# Substitutions in a minibinder against Late embryogenesis abundant protein 3

The target is Late embryogenesis abundant protein 3, from Pentapetalae.

Target sequence: MSNQIQESKLSQVSDASTGSMKMKSPGSDPITIGEALEITALTAGNKPVEHSDAAAIRAAEIRASGFTHIAGLAAAAQIAAEQNGQTNDVEDKTKLGDLLMDASCMLEGDKAVTMEDAEGVSGAEVENNPDRITYPGGVSASMSSAAKLNQDPQSIPIVNE

Starting binder sequence: NNFYFNMSYDEVMELLKKISDDKESIEKMKEKLKDPKISEKAKIMLEEELEFFEKELAELEKQ

Predicted complex (target, then binder):
């Protein structure tokens, strides 16, 4: 009876339940905004921080906690973007990895990434880039990927097969 | 000799930088995948990003 496709998640869950402490919803825990930003630190960590990145990070922080604050992640990103605009040597510029490595710890609140969150972050990134583009592997790209995974495969529009 | 390269000096230097950056990103993602605290969906996302970067690196190195 193990050939039930919809029950294949049960085999994943059963494997995950062998630990000494059971994680809530193993394999179904959604990716949070903080986690998506930390992944951005890995996929675009060497990118110098620009104003478009700072705007995207600000949008993400507001969606995660409802506000920004002067010692928060968005404030640090804005300062880095401003300083980088005055810095000629790329090696001296602050990089996305420098800011985003511990993003989950820097956010006052967090939540699962939704498609609406990803769209809002992408809009902020695009509107603050003179070329009206996003950076591959950057802030909005990571948000979009996380949002899509959070809908899939529990998002069920495919269940009606 | 410019006849053997379709790329300017600046374009070659940018390509080499992108190759180096992709290699570093790949190594960082592989390290993160070893973190026992990473959630399963974040692990899946990282694995998809890793596959994309490895394909991109292979294409860049053909140039």

Every structure and binding effect described here is computed rather than measured.

## Binder helix 1 beside the target's Leu42

The first trial is K32Q, and with it the binder is predicted to bind the target far less tightly than the starting design does. Lys32, in the binder's first helix, rests against target Leu42, and Gln32 does the same. Elsewhere, binder Asp21 and Glu24 lose their hydrogen bonds to target Asn46, and binder Lys41 leaves target Asn150. Lysine's charge or reach may help position the helix, though the local contact does not explain the drop.

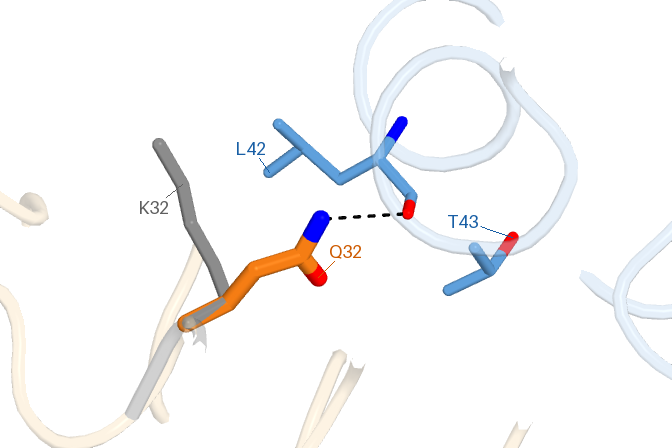
K32Q near target Leu42 and Thr43, with the old binder laid onto the new pose, the old side chain gray, the new one orange and target residues blue. In every panel, a dashed line is a polar contact in that particular model; the discussion ignores those that don't recur across predictions.

Once K28P is introduced, the modelled interaction weakens. Both Lys28 and Pro28, in helix 1, only graze target Leu42, but binder Asp21 now parts from target Asn46, and binder Ile44 from target Leu149. Proline lacks the backbone NH that a helix uses for hydrogen bonding, so it may distort this segment.

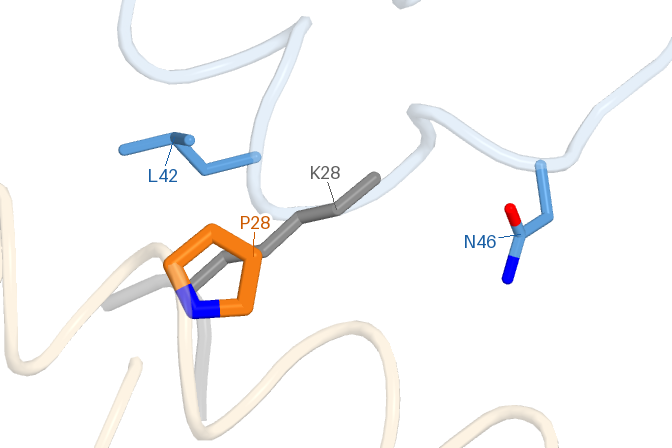
K28P with target Leu42 and Asn46.

## The nonpolar face of binder helix 2

When M45I is applied, the hold on the target is expected to weaken. Met45, in helix 2, nestles among target Ile31, Ile39, Ser142, Ser145, Ala146 and Leu149. Isoleucine keeps only Ile39, Ser145 and Leu149, and binder Asp21 and Ser25 lose hydrogen bonds to the target. Although nonpolar, isoleucine is shorter and branches near the backbone, so it probably cannot fill the pocket as flexible methionine does.

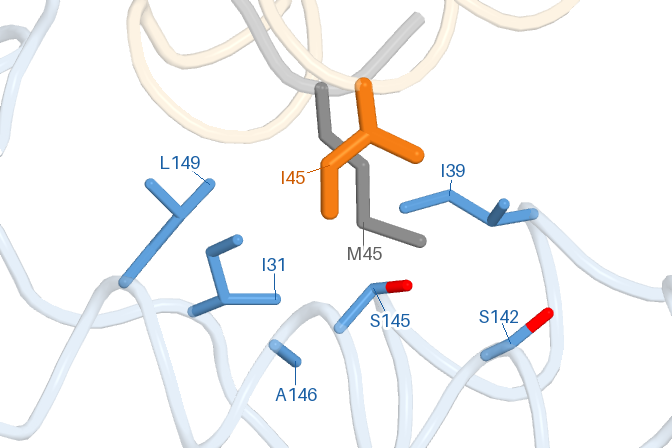
M45I among target Ile31, Ile39, Ser142, Ser145, Ala146 and Leu149.

With F53L, predicted binding is looser. The ring of Phe53, further along helix 2, lies against target Thr43, whereas leucine finds no lasting contact. Binder Leu46 also slips off target Ile39, and Asp21 and Ser25 again lose hydrogen bonds. The smaller side chain seems unable to span the gap.

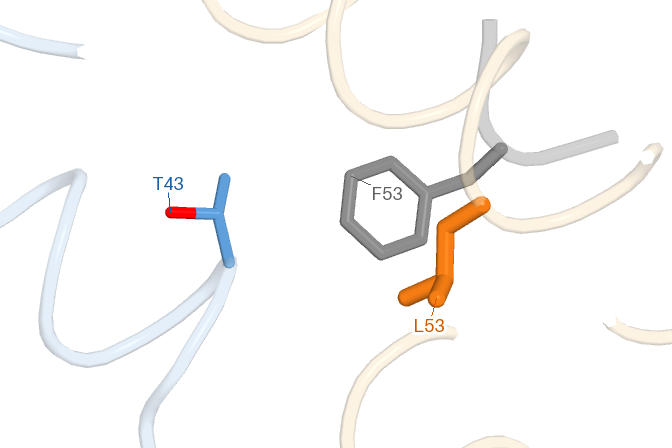
F53L with target Thr43.

Once M45E is introduced, the computed interaction weakens sharply. Of the target residues surrounding Met45, glutamate touches only Ile39 and Leu149. Like isoleucine, it leaves the pocket partly empty, and it also brings a negative charge among nonpolar side chains. The cost of stripping water from that charge may explain the larger loss.

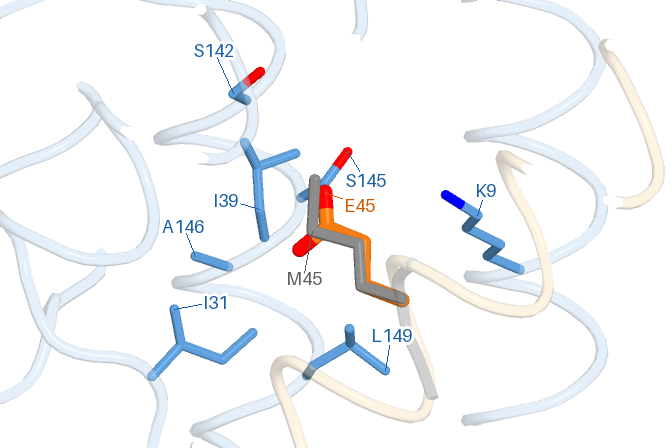
M45E among target Ile31, Ile39, Ser142, Ser145, Ala146 and Leu149, with the old binder laid onto the new pose.

When L46Y is applied, binding is expected to weaken greatly. Leu46 in helix 2 sits against target Ile39, but the tyrosine variant cannot be placed reliably on the target, so its contacts are unknown. A bulky ring with a polar hydroxyl may not fit the space that leucine occupies.

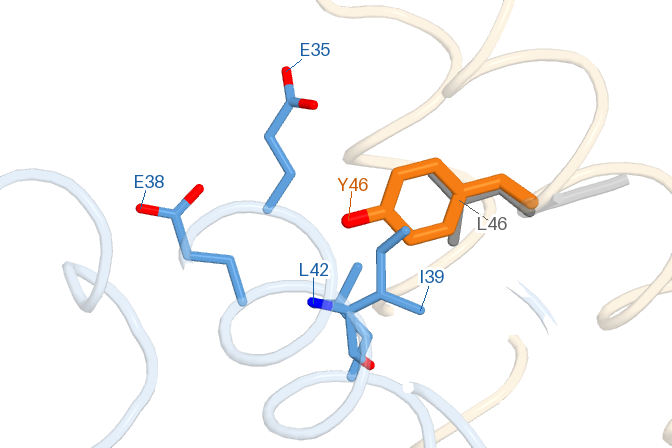
L46Y near target Glu35, Glu38, Ile39 and Leu42, with the variant laid onto the earlier design's pose.

## Along the target from Glu35 to Asn46

With K28R, the binder is predicted to bind more tightly. Where Lys28 only brushed target Leu42, arginine lies against Leu42 and Gly45 and forms hydrogen bonds to Asn46 and the backbone of Ala41 and Leu42. Binder Ser25 also engages target Thr43, and binder Glu40 reaches target Pro26, although Asp21 and Ile44 give up some packing.

The target's helix gives way to a loop here, and helix ends typically expose backbone carbonyls. Both side chains are positive, so the gain probably comes from arginine's longer reach and its guanidinium group, which can donate several hydrogen bonds at once. K28R is carried forward in the running best.

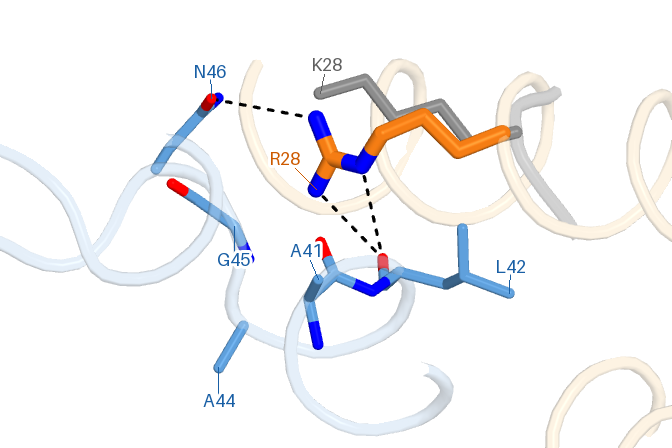
K28R with target Ala41, Leu42, Ala44, Gly45 and Asn46.

Once A42I is introduced, the modelled interaction strengthens. Binder Ala42, in helix 2, hardly reaches target Ile31 and Ile39, while isoleucine presses against Glu35 and Ile39. Binder Ile44 regains target Leu149, though binder Leu46 loses touch with target Leu42. The added hydrocarbon likely fills space that alanine left open. The running best now carries K28R+A42I.

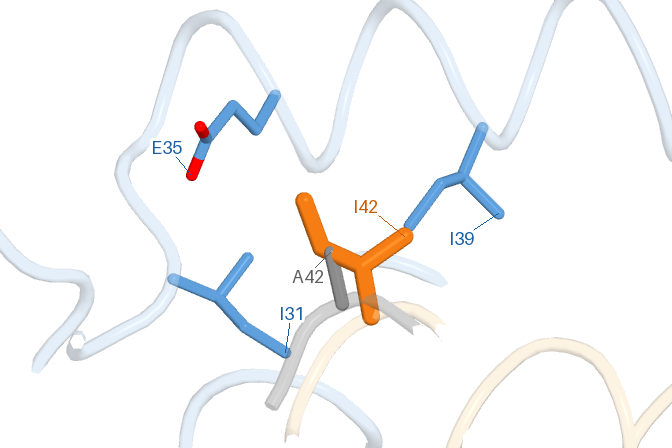
A42I with target Ile31, Glu35 and Ile39.

When K32L is applied, binding is expected to fall far below that of the running best. Leucine touches target Leu42 just as lysine did, yet binder Arg28 loses its hydrogen bonds to the backbone of target Ala41 and Leu42, and binder Lys41 leaves target Gly27. Polar glutamine and nonpolar leucine thus both keep the local contact while hydrogen bonds vanish elsewhere. This suggests that lysine's charge or length matters beyond its packing.

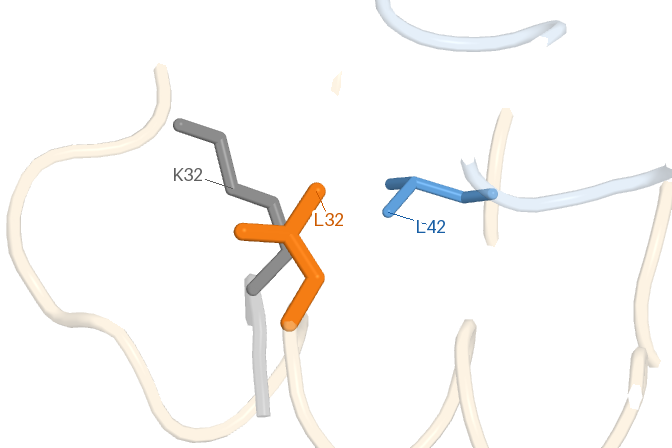
K32L with target Leu42.

## The target loops at Pro26 and Asn46

With E40S, the binder is predicted to bind about as tightly as the running best. Glu40 in helix 2 leans on target Pro26, while the short serine has no regular partner. Binder Lys41 also loses target Leu149. Neither contact seems to contribute much, and the substitution is not kept.

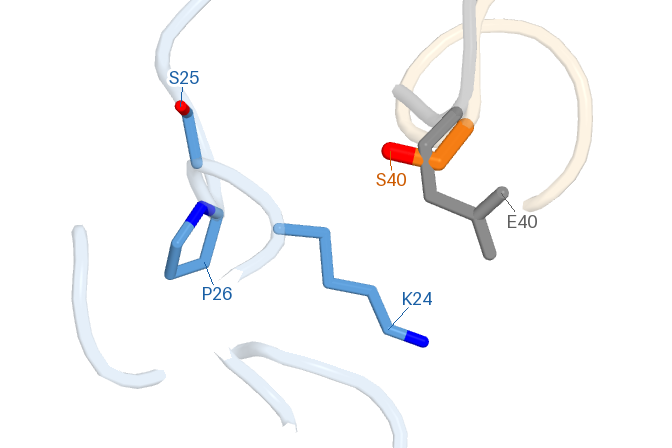
E40S near target Lys24, Ser25 and Pro26.

Once E40M is introduced, the computed interaction remains much the same. Methionine trades the Pro26 contact for a glancing one with target Ser28, and binder Lys41 moves off target Gly27 and Leu149. Charged, small polar and nonpolar side chains all perform alike at position 40, which suggests that it matters little here. Glu40 stays.

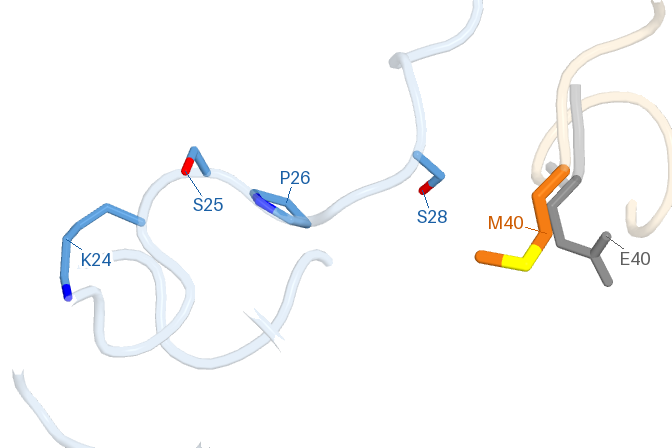
E40M near target Lys24, Ser25, Pro26 and Ser28.

When E24G is applied, binding is expected to persist essentially unchanged. Glycine removes the hydrogen bond from Glu24, in helix 1, to target Asn46, and Arg28 loses its bond to that residue too. Binder Phe53 meanwhile picks up target Gly137. The new contact may compensate, or the lost bonds may be worth little because water can replace them. The running best keeps Glu24.

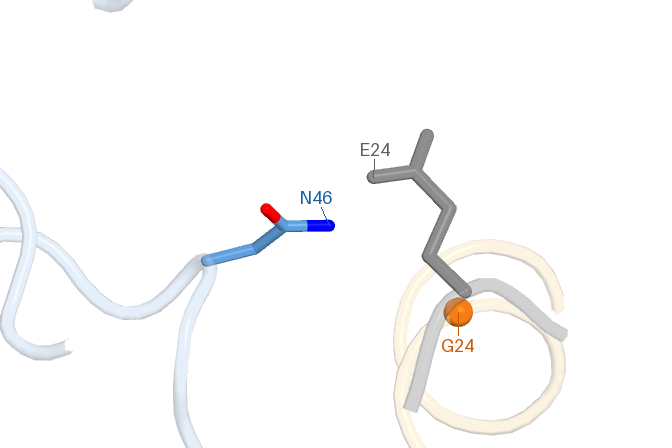
E24G with target Asn46.

With R28N, the binder is predicted to bind less tightly. Asparagine still touches target Leu42, but lacks arginine's contact with Gly45 and its hydrogen bonds to Ala41, Leu42 and Asn46. Binder Lys41 also leaves target Gly27. Asparagine can donate hydrogen bonds, but it is uncharged and probably too short to deliver them here.

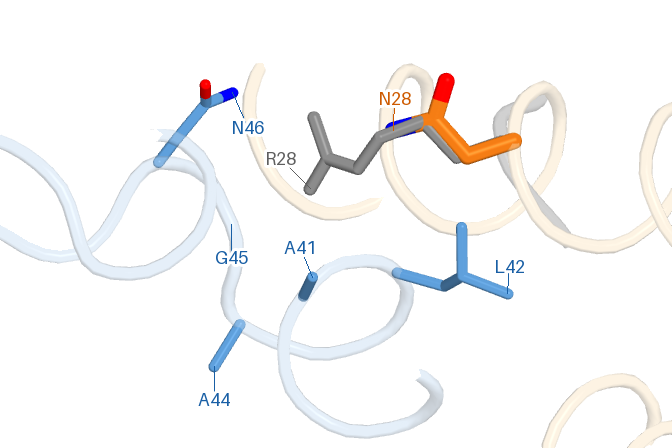
R28N with target Ala41, Leu42, Ala44, Gly45 and Asn46.

Once E24A is introduced, the modelled interaction is largely unaltered. Alanine only skims target Asn46, where glutamate made a hydrogen bond, and binder Phe53 again gains target Gly137. Arg28 keeps its bond to Asn46 this time, yet the outcome matches that of glycine, so these bonds to Asn46 look dispensable. E24A is not carried forward.

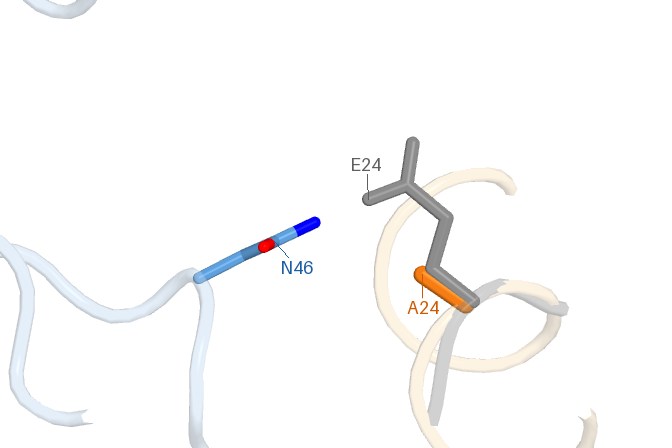
E24A with target Asn46.

## Near the target's Val90 and Ile31

When K17I is applied, binding is expected to stay about the same. Lys17 in helix 1 has only a marginal contact with target Val90, and isoleucine makes no consistent contact at all. A nonpolar side chain presumably gains nothing without a surface to cover, and Lys17 remains.

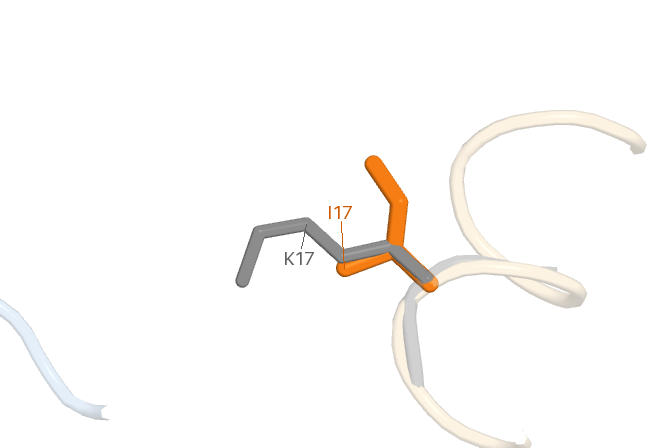
K17I, with the old binder laid onto the new pose and no target residue close enough to be drawn.

With K41L, predicted binding is about as tight as before. Lys41 in helix 2 lies along target Gly27, Ile31 and Leu149, while leucine keeps only Ile31. The charge and the outer contacts appear to add little, and the substitution is not adopted.

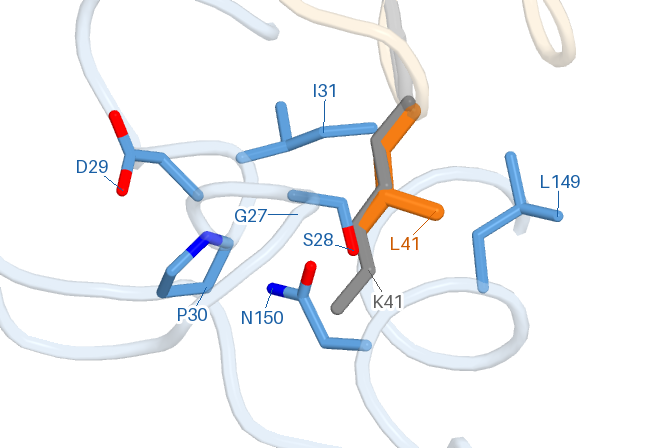
K41L near target Gly27, Ser28, Ile31, Leu149 and Asn150.

Once K41R is introduced, the computed interaction stays roughly as it is. Arginine keeps lysine's contacts with target Ile31 and Leu149, spreads over Ser28, Asp29 and Pro30, and forms hydrogen bonds to Asn150 and the backbone of Gly27 and Ser28. These additions do not explain the unchanged outcome, though the cost of ordering a flexible loop could offset them. Lysine, leucine and arginine all touch Ile31, which may be enough. Lys41 is retained.

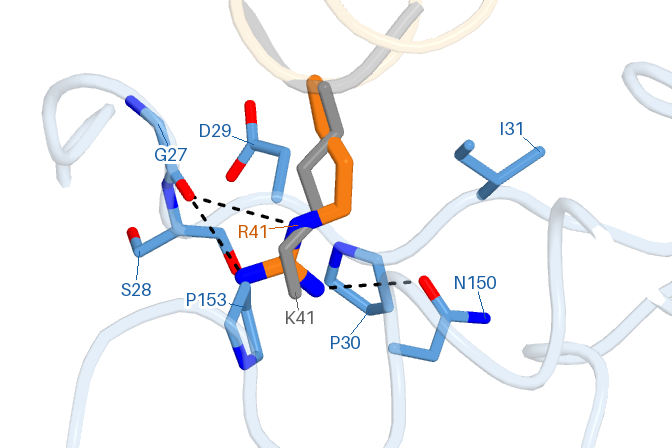
K41R with target Gly27, Ser28, Asp29, Pro30, Ile31 and Asn150.

## What the target wants from a binder

The best design overall is K28R+A42I. Its interface is modelled with confidence, and it is predicted to bind far more tightly than the starting design.

Final binder sequence: NNFYFNMSYDEVMELLKKISDDKESIERMKEKLKDPKISEKIKIMLEEELEFFEKELAELEKQ

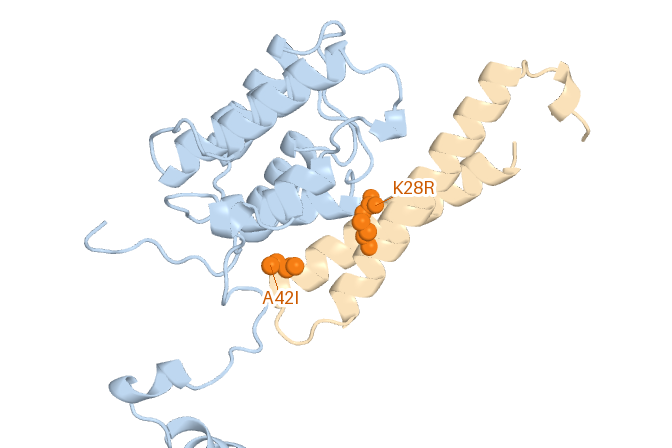
The whole final complex, with the target pale blue, the binder pale orange and the K28R and A42I side chains as orange spheres.

On binder helix 2, the predictions favor nonpolar side chains of well-matched shape. Flexible Met45 fills the pocket between target Ile31, Ile39, Ala146 and Leu149, Ile42 and Leu46 cover target Ile39, and aromatic Phe53 reaches target Thr43. On helix 1, they favor long, positively charged side chains: Arg28 to donate hydrogen bonds to the backbone of target Ala41 and Leu42, and Lys32 alongside target Leu42.

Binder positions 17, 24, 40 and 41 tolerate the substitutions tried, and even added hydrogen bonds at 41 bring no clear predicted gain. The predictions argue against proline or asparagine at 28, glutamine or leucine at 32, isoleucine and especially glutamate at 45, tyrosine at 46, and leucine in place of the ring at 53.